The target is a DUF4116 domain-containing protein from Peptostreptococcaceae.

Target sequence: VLFRSICKESVKQDGLALKYVKTQTPDICLIAVKQNGNALKNVNEQTIEICIEAVNKNASALAFVKNQTKEICLKAVRREIG

Starting minibinder: MSKEEEFIEVANELIKTPLEEASDKILEKLINLLEERIEEGEYDEEISESELKKMISRIKKILKKRNQ

Here is the predicted structure of the unmutated complex.
């Protein structure tokens, strides 16, 4: 509990700190990409929700999406244009 | 290449630079792909026809400014 809270707070301050988290939960990954979309490069299991959150935050995160789909790409394009 | 593959390629090229610096070729391809989505009625809950038209309008303004 305490250790997990420290990991969440560290990732909330700097999403790239996700790379130091050994056991990634969906919640910690979402916190990371919401702080910095490029933290996606450190996400071990990319879900569609995590990818969309990442590109909505930073269009550049598209480069780190392992399984690019038209939907994810459209979200990144919208972010870039927007 | 398929239309999905083309859109993915355009998206990946587009994000490499600021929108204002993207080539005319990429911007024109993007317009065509977005217009095709409107013609096919391919919308999702977050990106409506209105949103697609706004995206197209912005790209067209960039191209128009370059021809001035």
């Amino acid at each position: 509990v305490l250790f997990r809270s420290i990991c969440k707070e560290s990732v909330k301050q700097d999403g790239l700190a996700l790379k130091y988290v050994k056991t990634q939960t969906p919640d910690i990954c979402l916190i990371a990409v919401k702080q910095n979309g490029n933290a996606l490069k450190n996400v071990n299991e990319q879900t569609i929700e995590i990818c969309i959150e990442a590109v909505n935050k930073n269009a550049s995160a598209l480069a780190f999406v392992k399984n690019q789909t038209k939907e994810i790409c459209l979200k990144a394009v919208r972010r870039e244009i927007g | 290449m398929s239309k999905e593959e083309e859109f993915i390629e355009v998206a990946n090229e587009l994000i490499k630079t600021p929108l204002e610096e993207a080539s005319d070729k990429i911007l024109e391809k993007l317009i065509n792909l977005l217009e095709e989505r409107i013609e096919e009625g391919e919308y999702d809950e977050e990106i409506s026809e209105s949103e697609l038209k706004k995206m197209i309008s912005r790209i067209k303004k960039i191209l128009k400014k370059r021809n001035q």

The structures here are computed rather than measured, so every effect on binding is a prediction too.

We begin with the binder changes Glu46Ala/Met55Phe. Glu46, in a loop, forms salt bridges with target Lys75 and Arg78, while Met55, on helix 3, rests against target Val77, Arg78 and Ile81. The variant is predicted to bind far worse. It has no reliable placement on the target, perhaps because the rigid ring fits poorly where flexible methionine sat, though either change could contribute.

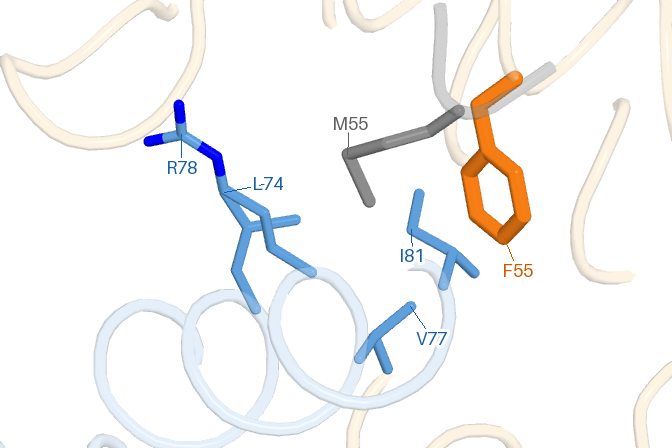
Met55Phe, with the old side chain gray, the new one orange, and target Leu74, Val77, Arg78 and Ile81 blue. In every panel, a dashed line is a polar contact in that particular model; the text follows the consensus of the predictions, so the two can differ.

Next comes Leu19Tyr/Arg58Lys. Loop residue Leu19 and helix 3 residue Arg58 both touch target Ile81, and the arginine hydrogen-bonds to its backbone. This pair is predicted to bind better and becomes the baseline, the design we build on. Tyr19 covers target Glu80 and Ile81 and adds a backbone hydrogen bond to Glu80, while Lys58 bonds to the backbone of target Gly82. Fuller coverage of the target's tail may explain the gain.

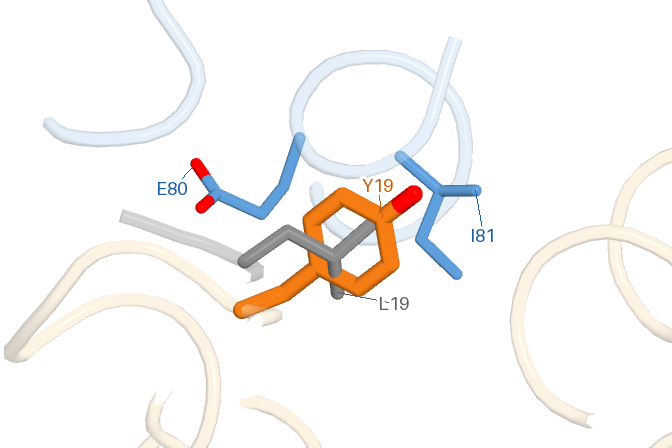
Leu19Tyr beside target Glu80 and Ile81.

Now take Asp44Ala/Lys58Glu. Loop residue Asp44 pairs with target Lys75 near the like-charged Glu71, and Lys58 holds the target's tail. Predicted binding is much worse, with no dependable pose. Glutamate cannot donate the hydrogen bond that lysine did, which may compound the loss of the loop's salt bridge.

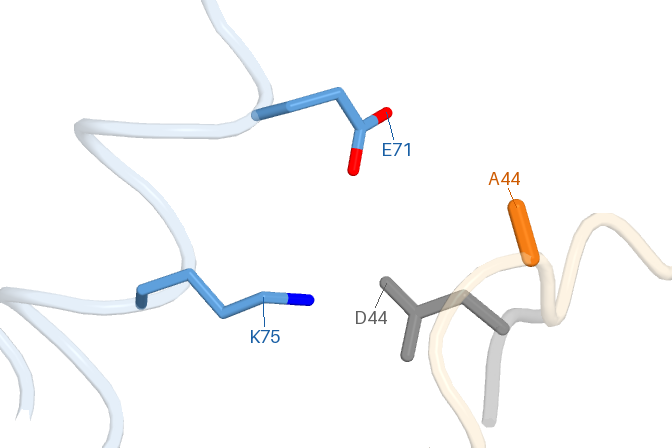
Asp44Ala, laid onto the baseline pose, near target Glu71 and Lys75.

In Ala11Met/Met55Asp, we change a helix 1 alanine touching target Cys73 and the methionine beside target Val77 and Ile81. The design is predicted to bind far worse, and no convincing complex emerges. Burying a carboxylate against hydrophobic side chains is probably costly, and Met11 may add crowding.

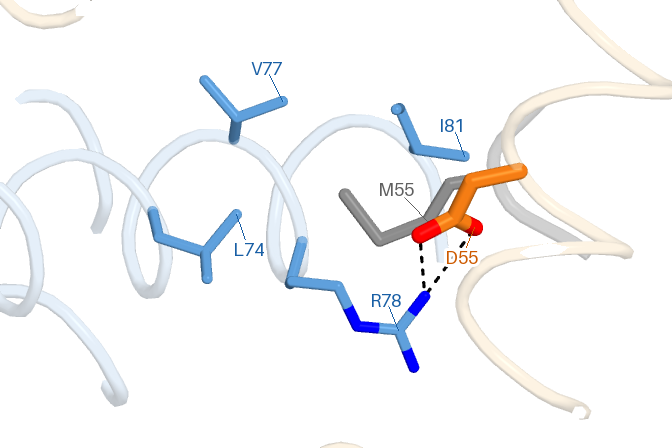
Met55Asp among target Leu74, Val77, Arg78 and Ile81.

The next step is Glu4Thr/Asn12Asp/Glu42Asp/Ile47Thr. Glu4 and Glu42 engage target Lys70, Asn12 hydrogen-bonds to target Gln68, and loop residue Ile47 lies against target Leu74 and Arg78. Binding is predicted to be much worse. The placement is uncertain, but smaller, polar threonine plausibly gives up hydrophobic packing at 47 while several polar contacts are disturbed.

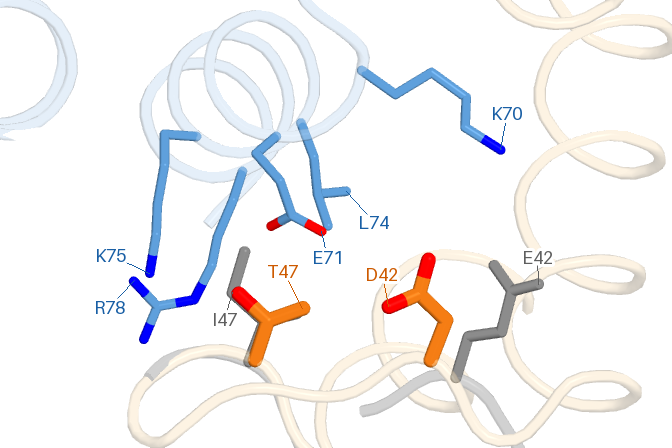
Ile47Thr/Glu42Asp with target Lys70, Glu71, Leu74, Lys75 and Arg78.

Consider Ala11Met/Pro18Lys. Ala11 sits against target Cys73, while loop residue Pro18 only grazes target Glu80. The variant is predicted to bind far worse. Met11 reaches target Val77 as well as Cys73, and Lys18 stays peripheral, but binder Glu4 loses its hydrogen bond to target Lys70 and binder Leu14 leaves target Glu80. The longer side chain may disturb how helix 1 sits.

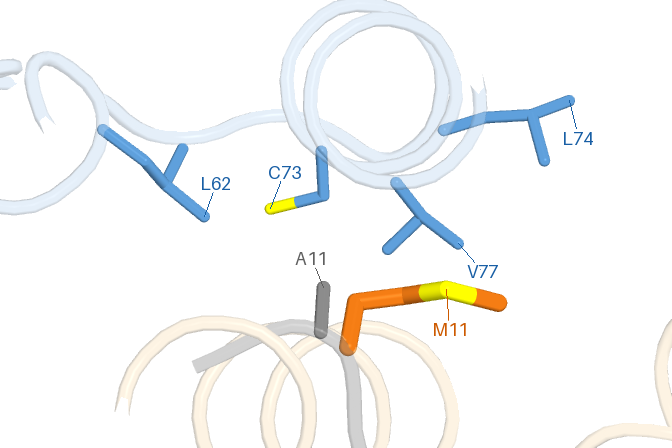
Ala11Met with target Leu62, Cys73, Leu74 and Val77.

We move to Glu4Met/Glu42Asp/Glu46Ala/Leu52His. Glu4 and Glu42 meet target Lys70, Glu46 pairs with target Lys75 and Arg78, and Leu52 on helix 3 brushes target Leu74. The prediction is much worse binding, without a trustworthy pose. Weaker charge pairing or a polar histidine near hydrophobic packing could be responsible.

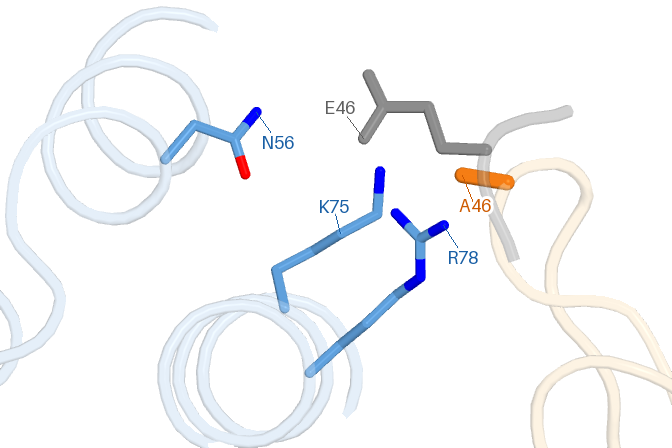
Glu46Ala near target Asn56, Lys75 and Arg78.

Then comes Leu14Phe/Ile15Val/Pro18Gly/Lys54Arg. On helix 1, Leu14 touches target Val77, Glu80 and Ile81, and Ile15 touches target Ser60 and Leu62; the other two make little or no contact. This design is predicted to bind better, and all four changes join the baseline. Phe14 keeps the same partners, Val15 meets target Ala59, Leu62 and Ala76, and binder Asn12 gains contact with target Leu62. The smaller valine may let the helix settle, although no change is isolated.

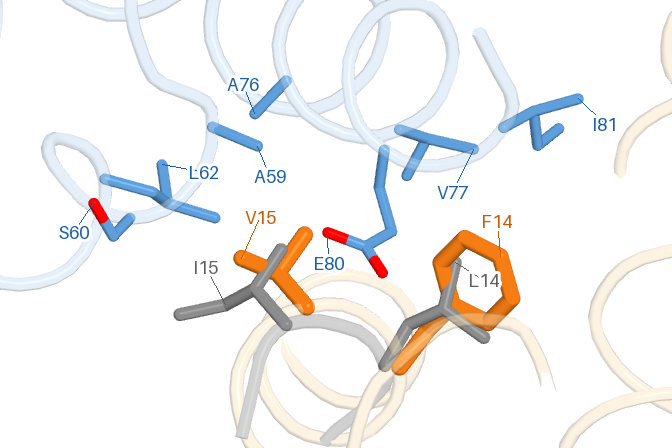
Ile15Val/Leu14Phe facing target Ala59, Leu62, Ala76, Val77, Glu80 and Ile81.

Val15Tyr/Arg37Gln replaces that valine and a helix 2 arginine lying on target Leu74, close to the like-charged Lys70. It is predicted to bind far worse. Tyr15 hydrogen-bonds to the backbone of target Ser60 but leaves Leu62 and Ala76, and Gln37 hardly reaches the target. The new bond apparently cannot repay the lost hydrophobic packing.

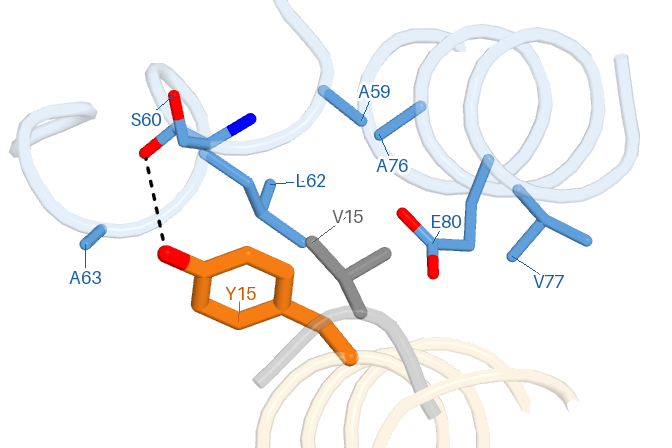
Val15Tyr with target Ala59, Ser60, Leu62, Ala63 and Ala76.

Our next step is Ile8Leu/Ala11Ser/Val15Phe/Lys58Ile. Ile8 touches target Gln68, Thr69 and Cys73, Ala11 shares Cys73, Val15 sits by target Leu62, and Lys58 bonds to target Gly82. Predicted binding is much worse. Leu8 and Ser11 keep their partners and Phe15 adds target Val77 and Glu80, but binder positions 19 and 58 lose their hydrogen bonds. Those losses, or a poorly accommodated hydroxyl or ring, may outweigh the extra contact.

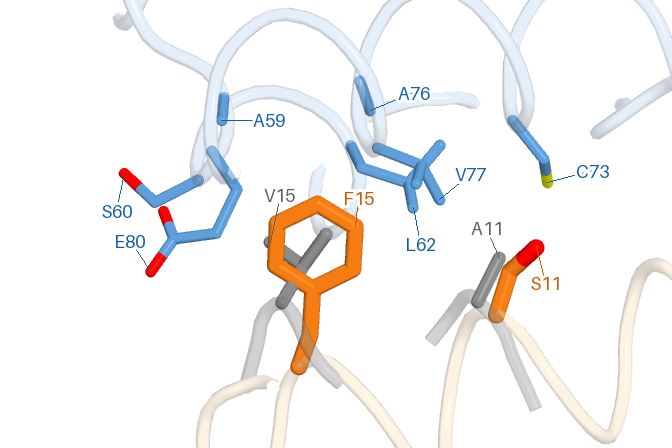
Val15Phe/Ala11Ser against target Ala59, Leu62, Cys73, Ala76, Val77 and Glu80.

With Ala11Lys/Leu30Met/Leu34Lys/Ile47Leu, we alter the contacts of Ala11 with target Cys73, Leu30 with target Val77, and Ile47 with target Leu74, which Leu34 also skims. The variant is predicted to bind far worse and finds no settled position. The lysines probably bring charge into a region suited to nonpolar side chains.

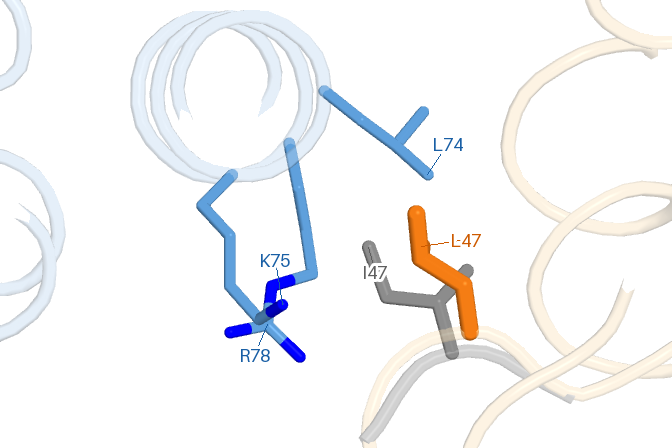
Ile47Leu, laid onto the baseline pose, beside target Leu74, Lys75 and Arg78.

Now look at Arg37Glu/Glu40Ala, both on helix 2. Arg37 lies by target Lys70 and Leu74, while Glu40 has no lasting contact. Predicted binding is about the same, so the baseline stays. Glu37 forms a salt bridge with target Lys70 but gives up Leu74, and the two effects may cancel.

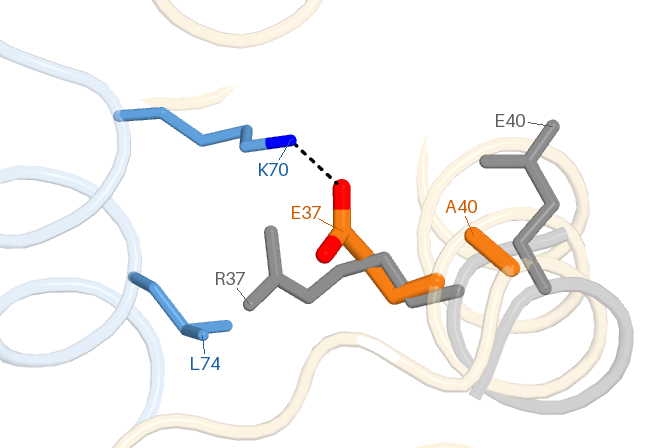
Arg37Glu/Glu40Ala with target Lys70 and Leu74.

In Glu4Gln/Leu30Lys/Glu42Arg/Ile47Leu, the original glutamates meet target Lys70, Leu30 touches target Val77, and Ile47 touches target Leu74 and Arg78. This combination is predicted to bind much worse. Its pose is unresolved, but Lys30 would plausibly bury a charge, and Arg42 could repel target Lys70.

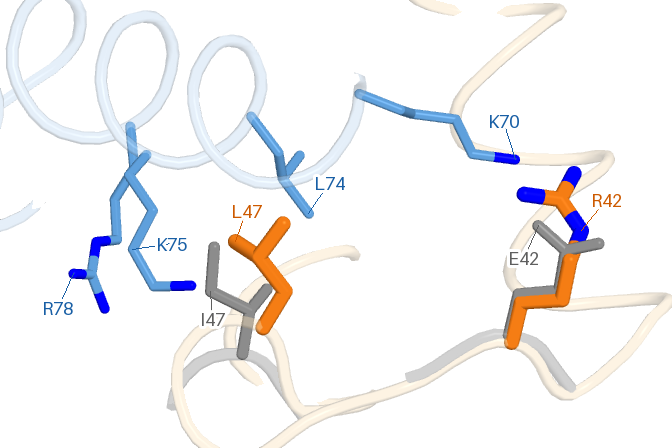
Ile47Leu/Glu42Arg, laid onto the baseline pose, near target Lys70, Leu74, Lys75 and Arg78.

Next is Ala11Leu/Arg37Leu/Ile47Met/Leu52Met. Ala11 faces target Cys73, and the others border target Leu74, Leu52 only loosely. The design is predicted to bind far worse. Leu11 spreads over target Cys73, Leu74 and Val77, and Leu37 and Met47 retain Leu74, but binder Phe7 loses both Cys73 and Leu74. Bulk at 11 seems to displace a neighbor's packing.

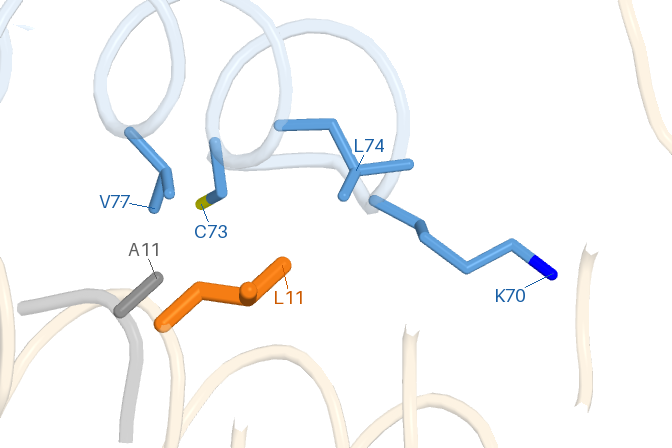
Ala11Leu among target Lys70, Cys73, Leu74 and Val77.

The step Phe7Gln/Ile8Asn/Ala11Lys/Phe14Leu runs along helix 1, where the first three residues surround target Cys73 and Phe14 covers target Val77, Glu80 and Ile81. Binding is predicted to be much worse, with no credible docking. Making this hydrophobic face polar probably removes a central part of the interface.

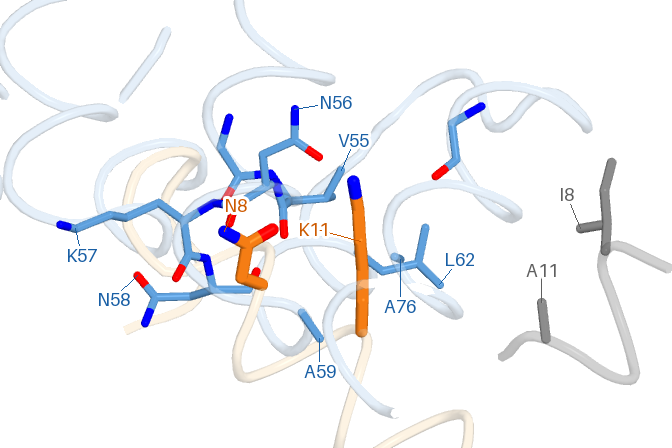
Ile8Asn/Ala11Lys, laid onto the baseline pose, with target residues including Asn56, Ala59, Leu62, Ile72 and Ala76.

We turn to Arg37Glu/Glu46Asp. Arg37 neighbors target Lys70 and Leu74, and Glu46 touches target Lys75 while pairing with Arg78. The predicted binding is essentially unchanged, and we keep the baseline. Glu37 gains a salt bridge to target Lys70 as binder Glu42 loses its own, and Asp46 pairs with target Lys75 instead. The charge pairs appear simply to trade places.

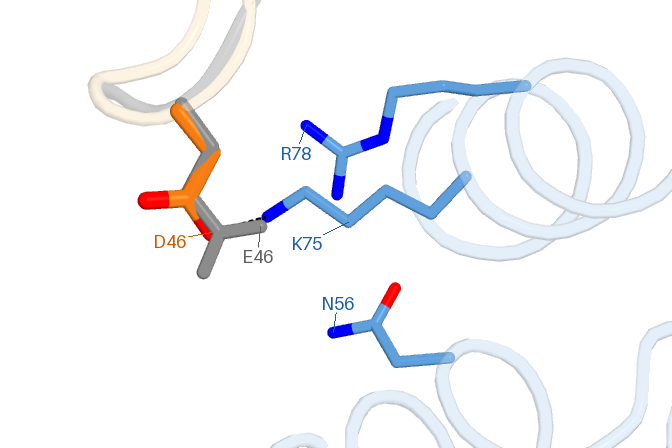
Glu46Asp beside target Asn56, Lys75 and Arg78.

Take Arg37Trp/Asp44Tyr/Glu46Trp/Ile59Met. Arg37 rests on target Leu74, the two acids pair with target Lys75 and Arg78, and Ile59 touches target Ile81. The variant is predicted to bind about as well, and is not carried forward. Both tryptophans lie against target Lys70 and Leu74, Tyr44 hydrogen-bonds to Lys70, and Met59 keeps Ile81. Aromatic packing may compensate for the missing salt bridges.

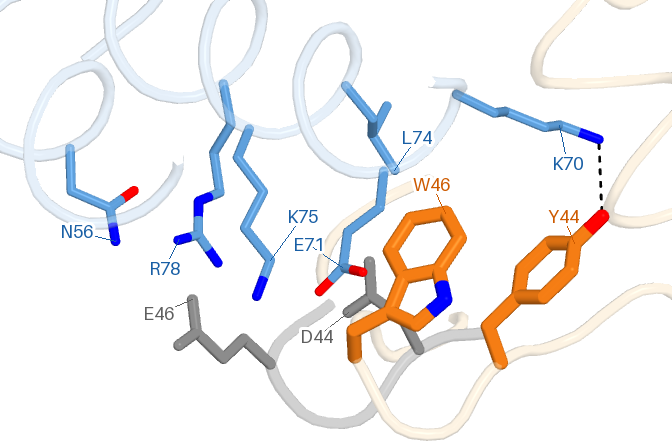
Glu46Trp/Asp44Tyr with target Lys70, Glu71, Leu74, Lys75 and Arg78.

In Glu4Arg/Phe14Leu/Arg37Met/Glu42Ala, three original residues surround target Lys70, while Phe14 covers target Val77, Glu80 and Ile81. Predicted binding stays level, leaving the baseline in place. Arg4 scarcely reaches target Lys70, but Met37 leans on it and Ala42 bonds to it through the backbone. Leu14 loses target Ile81, whose backbone gains a hydrogen bond from binder Lys58. These exchanges probably balance.

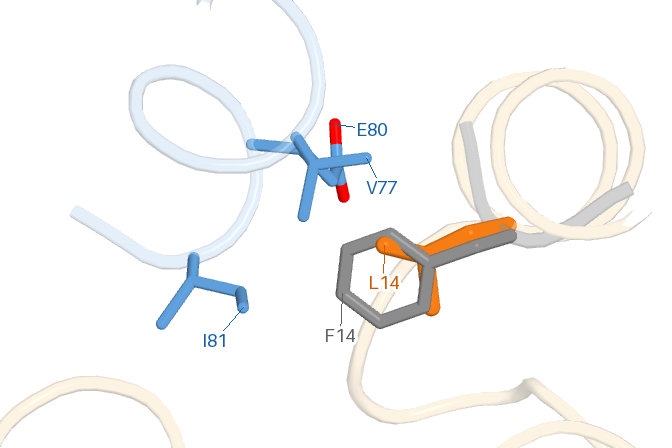
Phe14Leu against target Val77, Glu80 and Ile81.

The best design overall therefore carries Leu14Phe/Ile15Val/Pro18Gly/Leu19Tyr/Lys54Arg/Arg58Lys, and is predicted to bind better than the start, in a confidently modeled complex.

Final sequence: MSKEEEFIEVANEFVKTGYEEASDKILEKLINLLEERIEEGEYDEEISESELKRMISKIKKILKKRNQ

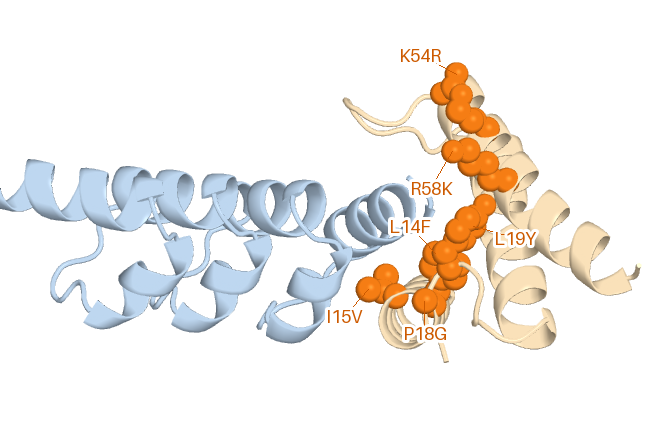
The final complex, target pale blue and binder pale orange, with side chains that differ from the start as orange spheres.

So what does this target want? Because changes always came in groups, each preference is an inference. The predictions favor a hydrophobic binder face over target Cys73, Leu74, Val77 and Ile81. Helix 1 supplies Phe7, Ile8, a small nonpolar Ala11, phenylalanine or leucine at 14, and a compact Val15, supported from elsewhere by Leu30, Ile47, Met55 and Ile59. At the target's tail, they favor binder Tyr19 and Lys58, which combine packing with hydrogen bonds.

Binder positions 4, 37, 42, 44 and 46, facing target Lys70, Lys75 and Arg78, are more forgiving, apparently when a lost contact is replaced by another. The predictions favor avoiding charged or polar side chains in the hydrophobic face, anything larger than alanine at 11, aromatic rings at 15, and side chains at 58 that cannot donate a hydrogen bond.